Nanobody substitutions at the surface of a DUF2442 domain-containing protein

The binder covered a largely helical surface of the target, a DUF2442 domain-containing protein from Acidobacteriota, where leucine, methionine and phenylalanine side chains lay among small polar residues and loops. It was a 126-residue nanobody that engaged this surface through its three CDR loops and part of its framework. All structures and outcomes here were computed, and none was tested experimentally.

Target sequence: MIKIIEARALSPYRLYVKFSDGEEGEIDLSALAGQGVFAAWNDPEFFKRVHISSTGRSLEWGNLIDLCADSLYMSLTGQSPQELFPKLAHEGMRA

Starting nanobody: QVQLVESGGGSVQAGGSLRLSCAASGNINIILVVGWFRQAPGKEREGVAALIVKGGTTYYADSVKGRFTVSLDNAKNTVYLQMNSLKPEDTALYYCAAMGLGSSSSSLGESGFNYWGQGTQVTVSA

The predicted pose of the binder on its target:
């Protein structure tokens, strides 16, 4: 199971992340900015306070925003961190 | 917010071909994965094919592998499902769905797809 082991804000709305399999790089979150709960990122000090959840399975901003490690991993790498559709192909899906 | 519109469904005889289209609009830059699902009468909805937008990696159900091809046209923000060698058991309502950045931390799979089209009917007669 892929985990986030390092994360920090570079600028609004960019992050550096590193995953437990050694993949690392920058992720641009600007496509989310200003929408719904992500409007809280309009405060750059709030954006900087990103932290890794206790399980390593998400990034969190306060108790308001979380982003799943698997989504971040796919955004960074273009690859699935695990089998993409385990529930969809109980009988026949083999990617 | 992302909207998905399917088209291209219809009726065809067994052995025939159809191409489904899924046009995406809205905040499309958040889309990570586009998937095709189908639901036949009296059956649970099942995944058919998927494409990871970054890099273009594709995945297929065993029942359609070799017959269906998913592809992306970035210029038109449209994903296609080319369906060849159609069988009566391919008859179903076909849905386009997208997994976006900002999805909840649930497992990957159908529950991670947070944007859905209305579906397009495919009917394959013997």
């Amino acid at each position: 199971m892929i985990k986030i082991i390092e994360a920090r804000a570079l600028s609004p709305y960019r992050l550096y992340v590193k995953f437990s399999d050694g993949e690392e790089g920058e992720i641009d979150l600007s496509a989310l900015a200003g929408q719904g709960v992500f409007a809280a990122w309009n405060d750059p000090e709030f954006f900087k306070r990103v932290h890794i959840s206790s399980t390593g399975r998400s990034l969190e901003w306060g108790n308001l925003i979380d982003l799943c490690a698997d989504s971040l991993y796919m955004s960074l790498t273009g690859q699935s961190p695990q089998e993409l559709f385990p529930k969809l192909a109980h009988e026949g899906m083999r990617a | 917010q992302v909207q998905l519109v399917e088209s291209g469904g219809g009726s065809v005889q067994a052995g025939g071909s159809l191409r489904l289209s899924c046009a995406a609009s809205g905040n499309i830059n958040i889309i990570l994965v586009v998937g095709w699902f189908r639901q036949a009468p009296g059956k649970e909805r099942e995944g058919v094919a998927a494409l990871i937008v970054k890099g273009g990696t594709t995945y297929y159900a065993d029942s359609v592998k070799g017959r269906f091809t998913v592809s992306l046209d970035n210029a038109k923000n449209t994903v296609y499902l080319q369906m060849n060698s159609l069988k009566p058991e391919d008859t179903a309502l076909y849905y386009c769905a997208a997994m976006g950045l900002g999805s909840s931390s649930s497992s990957l799979g159908e529950s991670g797809f947070n944007y859905w089209g209305q579906g397009t009917q495919v009917t394959v007669s013997a």

Residues are numbered sequentially along each chain, not by an antibody scheme. Each mutant was made from the best design so far and compared with it.

(1) V33W enlarged a CDR1 valine that lay against target M74. The substitution was predicted to compromise affinity and was dropped. Tryptophan kept M74 and reached target S80, and binder L32 and M99 gained contacts. However, binder K54 no longer rested on target L76, and binder L108 lost target D70 and L84, suggesting that the large ring disturbed the fit elsewhere.

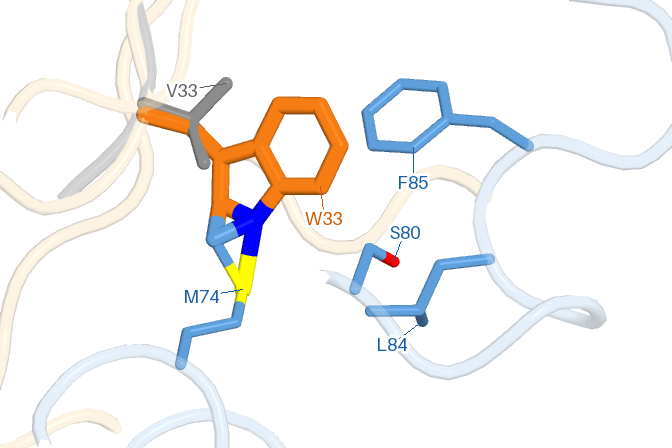
V33W beside target M74, S80, L84 and F85, with the old side chain gray, the new one orange and target residues blue. In every panel, a dashed line is a polar contact in that particular model; the discussion ignores those that don't recur across predictions.

(2) N27F/I30L/G102S/L108I altered CDR1 and CDR3. Binder N27 had hydrogen-bonded to target Q35 and the A31 backbone, and I30 had touched target A31 and L32. Binder G102 had grazed target L32, F38 and L67, while L108 had met D70, P81 and L84. The combination hurt predicted binding and was discarded. The pose moved, F27 touched Q35 without hydrogen bonds, L30 found no stable partner, S102 only brushed D66 to C68, and I108 lost P81. Weaker CDR1 anchoring was a plausible cause, but no substitution was isolated.

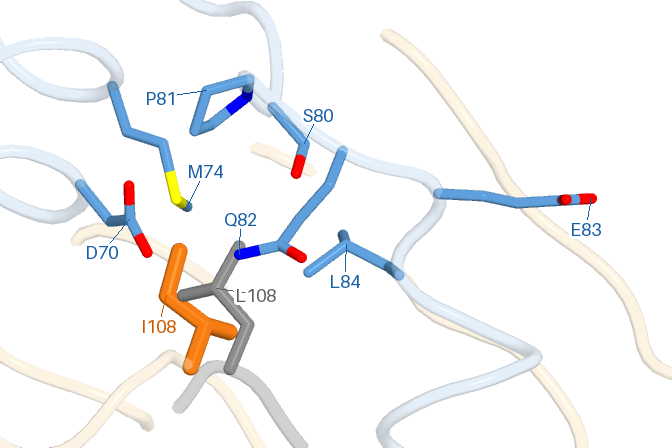
L108I with target D70, M74 and the stretch from S80 to L84.

(3) L101I changed the branching of a CDR3 leucine that contacted target L29, L32 and S71. When it was introduced, predicted binding was essentially unchanged, and leucine was retained. Isoleucine touched only target L32, which suggested that an aliphatic contact there was sufficient.

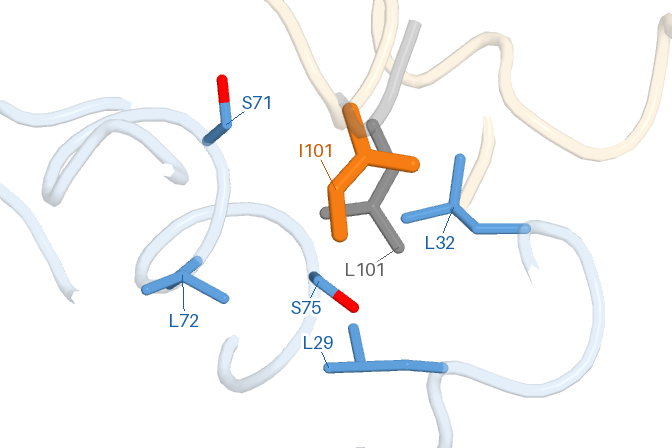
L101I with target L29, L32, S71, L72 and S75.

(4) S103G removed a CDR3 side chain that had only skimmed target C68 and S71. The mutant did essentially nothing to computed binding and was not kept. Glycine made equally faint contact with target D66 and C68, so the serine probably contributed little.

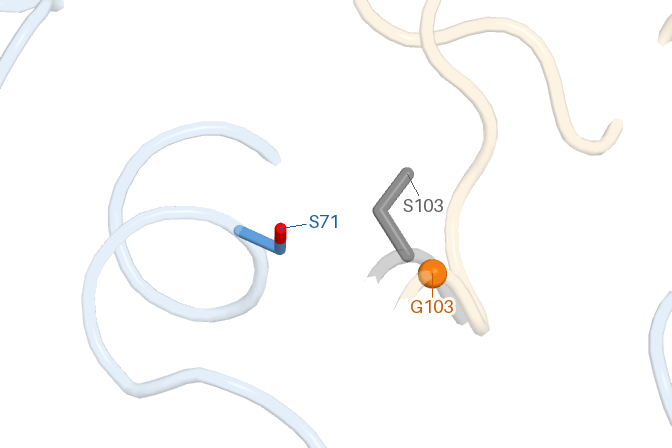
S103G near target S71.

(5) F113W enlarged the CDR3 ring that rested on target F85. The modelled hold on the target was about the same, and phenylalanine stayed. The pose shifted, leaving tryptophan only loosely near target L84 and F85. Binder F37 picked up F85 as Y59 lost it, and binder L108 left target D70 and L84. The contacts appeared to be redistributed without net benefit.

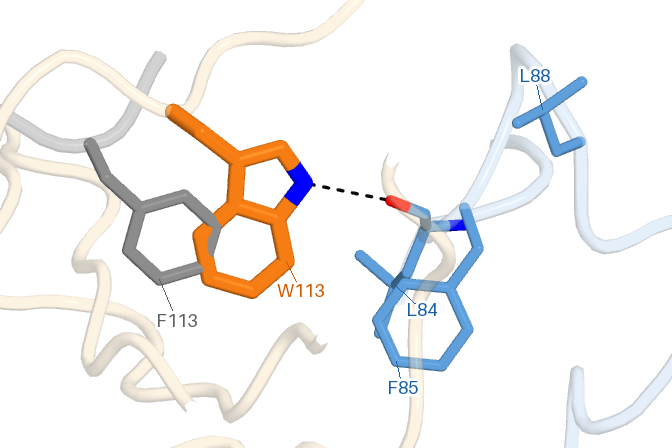
F113W with target L84, F85 and L88.

(6) I52H/K54N/G100Y/G109Y changed CDR2 and CDR3. Binder I52 had lain along target G78, Q79 and S80, while K54 had hydrogen-bonded to the S75 and L76 backbone and touched L76 and G78. Binder G100 had been marginally near target S71, and G109 near L84 and L88. The set severely compromised predicted affinity and was rejected. The mutant could not be placed reliably on the target. Tyrosines replacing glycines may have crowded the interface or reshaped CDR3, but the CDR2 changes could also have been responsible.

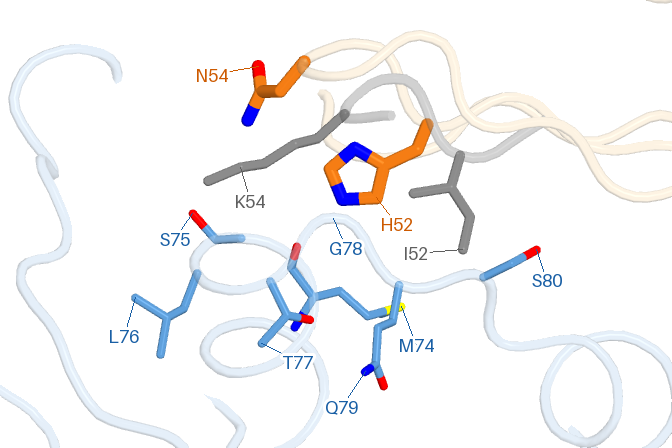
I52H and K54N along target residues M74 to S80.

(7) M99R replaced a CDR3 methionine that scarcely reached target M74. The substitution helped predicted binding, and the mutant became the best design so far. Arginine hydrogen-bonded to target S71. Binder T57 also gained a hydrogen bond to target Q79, L108 reached target Q82, and F37 took over target F85 from Y59. A long hydrogen-bond donor apparently suited the serine hydroxyl on this helix, which methionine had left unused.

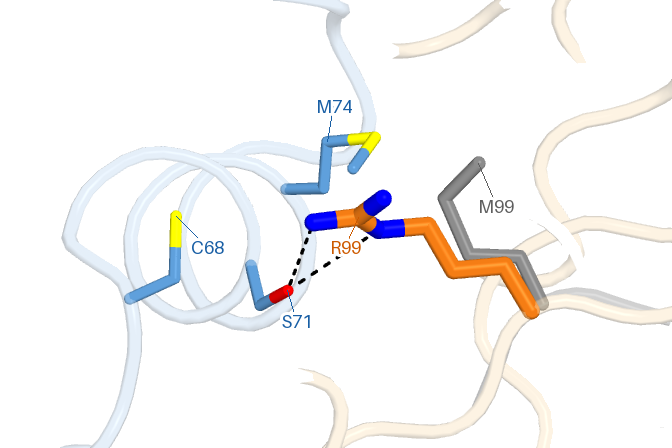
M99R with target C68, S71 and M74.

(8) L32F put an aromatic ring in place of the binder's CDR1 leucine, which sat against target S71 and S75. Once it was introduced, predicted binding was greatly weakened, and leucine was retained. No dependable pose emerged. The two serines lie a helical turn apart, and the space above them may have fitted leucine too closely to admit a rigid ring.

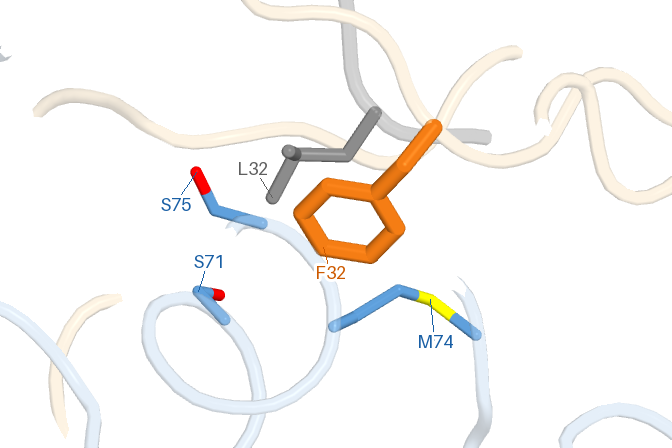
Binder L32F with target S71, M74 and S75.

(9) G102E added an acidic side chain to a CDR3 glycine that had lightly touched target L32, F38 and L67. Its computed effect was to improve binding, and it was carried forward with R99. Glutamate settled against target L32 and F38, although the hydrogen bond from binder T57 to target Q79 disappeared. No salt bridge was seen, so the gain more likely came from its methylene groups covering this hydrophobic patch than from its charge.

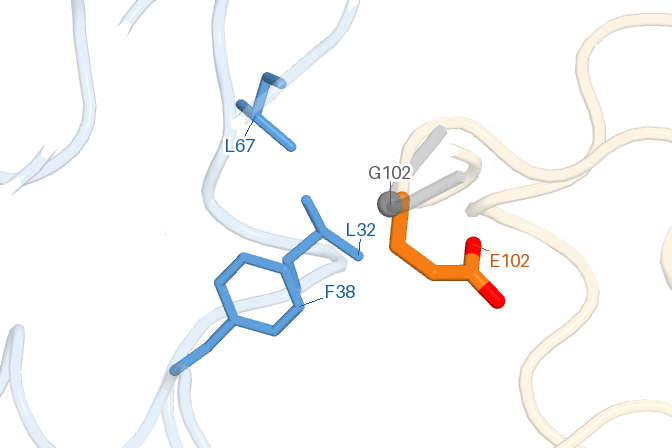
G102E with target L32, F38 and L67.

(10) R99M restored methionine in place of the binder arginine that hydrogen-bonded to target S71. The predicted hold on the target loosened, so R99 stayed. Methionine again only grazed target M74, and the pose shifted. Binder T57 and Y59 moved onto target L88 to H90, while Y59 lost target L84 and L108 lost P81. The reversal supported the value of arginine with E102 present as well.

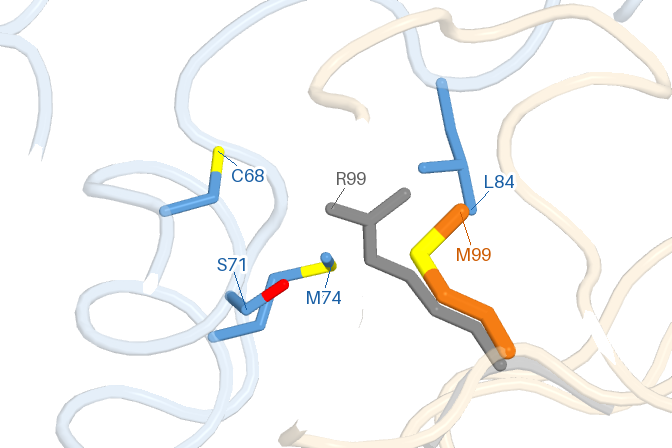
R99M with target C68, S71, M74 and L84.

(11) L32K placed a charge at the binder position that covered target S71 and S75. It sharply compromised predicted affinity and was discarded. Lysine kept only a glancing contact with S75, and a new contact between binder L101 and target L72 did not compensate. Together with L32F, this suggested that the position needed both the nonpolar character and the shape of leucine.

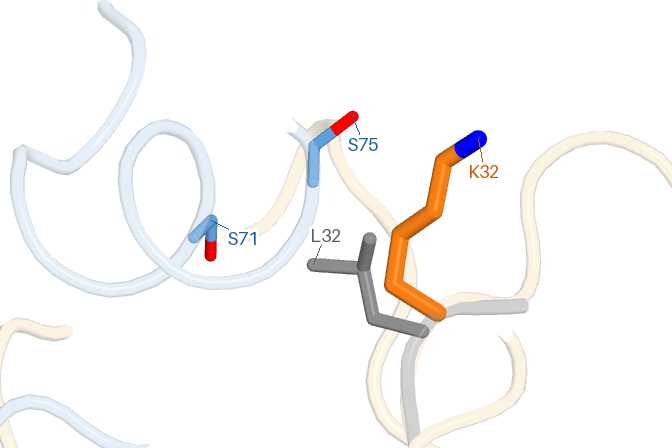
Binder L32K with target S71 and S75.

(12) K54T shortened the CDR2 lysine that hydrogen-bonded to the backbone of target S75 and L76 and lay along L76, T77 and G78. The change neither helped nor hurt predicted binding, and lysine was kept. Threonine touched only G78, while binder T57 regained its hydrogen bond to target Q79. Either that bond offset the loss or the lysine's bonds at the helix end were worth little.

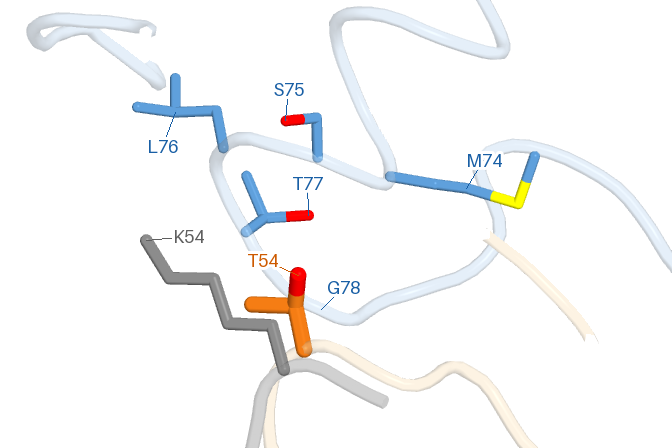
K54T along target residues M74 to G78.

(13) L101S put a small polar residue where the CDR3 leucine met target L29, L32 and S71. Predicted binding was far weaker with it, and it was not adopted. The mutant had no trustworthy placement on the target. Because isoleucine had been tolerated, the likely requirement was hydrophobic bulk against the target's leucine patch.

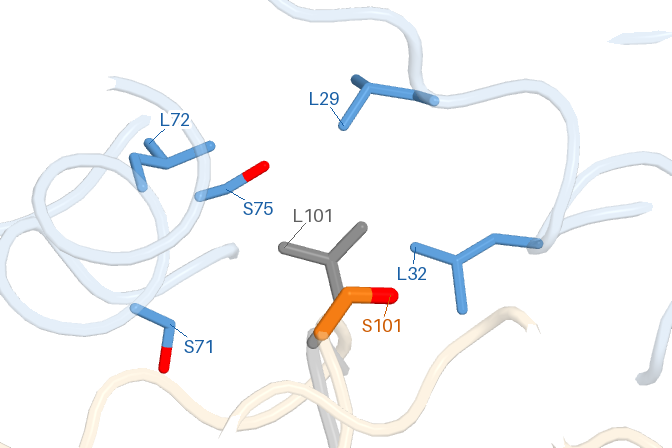
L101S, overlaid on the earlier design's pose, with target L29, L32, S71, L72 and S75.

(14) I30V/I52L/L101I/S103F changed all three CDRs. Binder I30 had contacted target A31 and L32, and I52 had met M74 and G78 to S80. Binder L101 had touched target L29, L32 and S71, and S103 had skimmed C68 and S71. The combination improved computed binding and became the best design so far. V30 and I101 each touched only target L32, L52 lost G78, and F103 merely brushed D66 and C68. Binder L32 gained target M74, while L108 lost P81. These contacts did not explain the gain, and this mutant alone could not assign it to any one substitution.

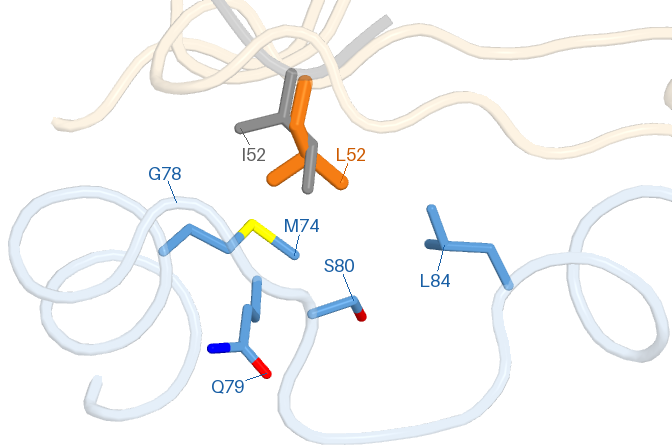
I52L with target M74, G78, Q79, S80 and L84.

(15) V30I returned isoleucine to the CDR1 position where valine touched target L32. The modelled hold on the target loosened, and valine was retained. Isoleucine recovered target A31, binder V33 reached target F85, I101 reached L29, and S105 hydrogen-bonded to D66, while Y59 lost L84. The contacts offered no clear explanation, but the reversal suggested that valine had contributed to the preceding gain.

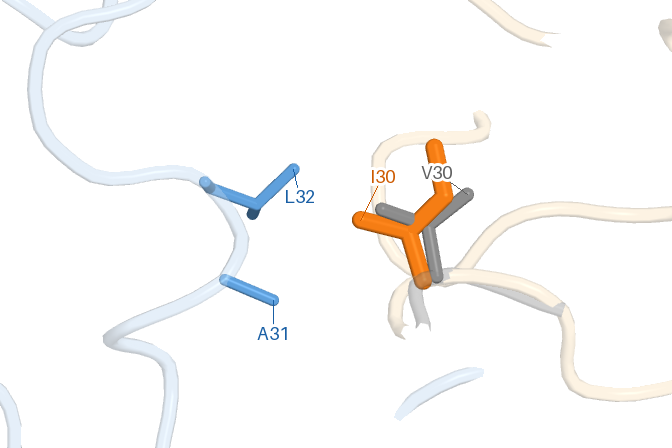
V30I with target A31 and L32.

(16) S105P replaced a CDR3 serine whose backbone could hydrogen-bond to target D66. The substitution boosted predicted affinity and was kept. The pose shifted, the proline ring lay against target strand residues S58, D66 and C68, and binder Y59 gained target S80. Proline may have stiffened this serine-rich loop while offering a nonpolar surface that outweighed the lost hydrogen bond.

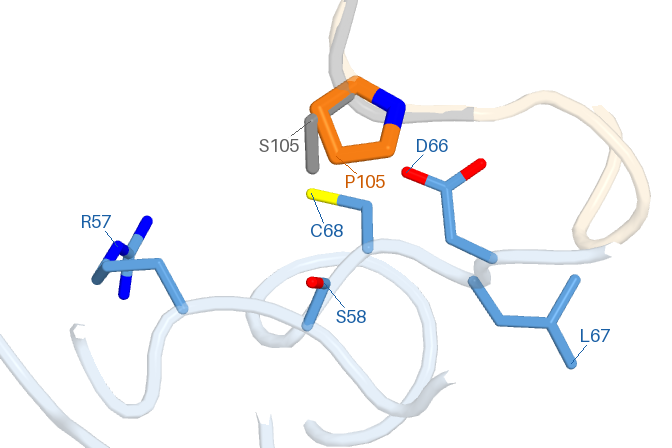
S105P with target R57, S58, D66, L67 and C68.

The best design overall carried I30V/I52L/M99R/L101I/G102E/S103F/S105P. It was predicted to bind far better than the starting nanobody, and its interface was modelled with confidence.

Final nanobody: QVQLVESGGGSVQAGGSLRLSCAASGNINVILVVGWFRQAPGKEREGVAALLVKGGTTYYADSVKGRFTVSLDNAKNTVYLQMNSLKPEDTALYYCAARGIEFSPSSLGESGFNYWGQGTQVTVSA

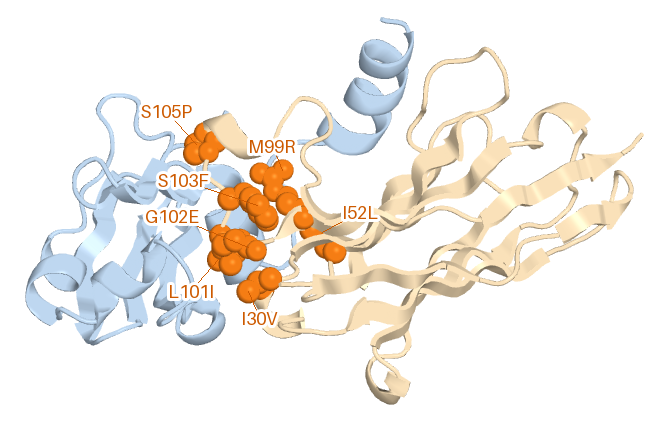
The final complex, with the target pale blue, the binder pale orange and side chains that differ from the start shown as orange spheres.

The predictions favored a binder that gripped the target helix bearing S71, M74 and S75 and covered the hydrophobic patch around target L32 and F38. On the helix, they favored leucine at binder position 32, valine over tryptophan at 33, and a hydrogen-bonding arginine at 99. On the patch, they favored leucine or isoleucine at 101, glutamate over glycine at 102, and valine over isoleucine at 30. Proline at 105 extended the interface onto the target strands. Binder N27, L52, Y59 and F113 supplied further contacts whose individual importance was not established, while positions 54, 103 and 113 tolerated the single substitutions tried. The changes to avoid were an aromatic ring or a positive charge at binder 32, a small polar residue at 101, and a bulky ring at 33. Additional contacts alone did not reliably signal stronger predicted binding.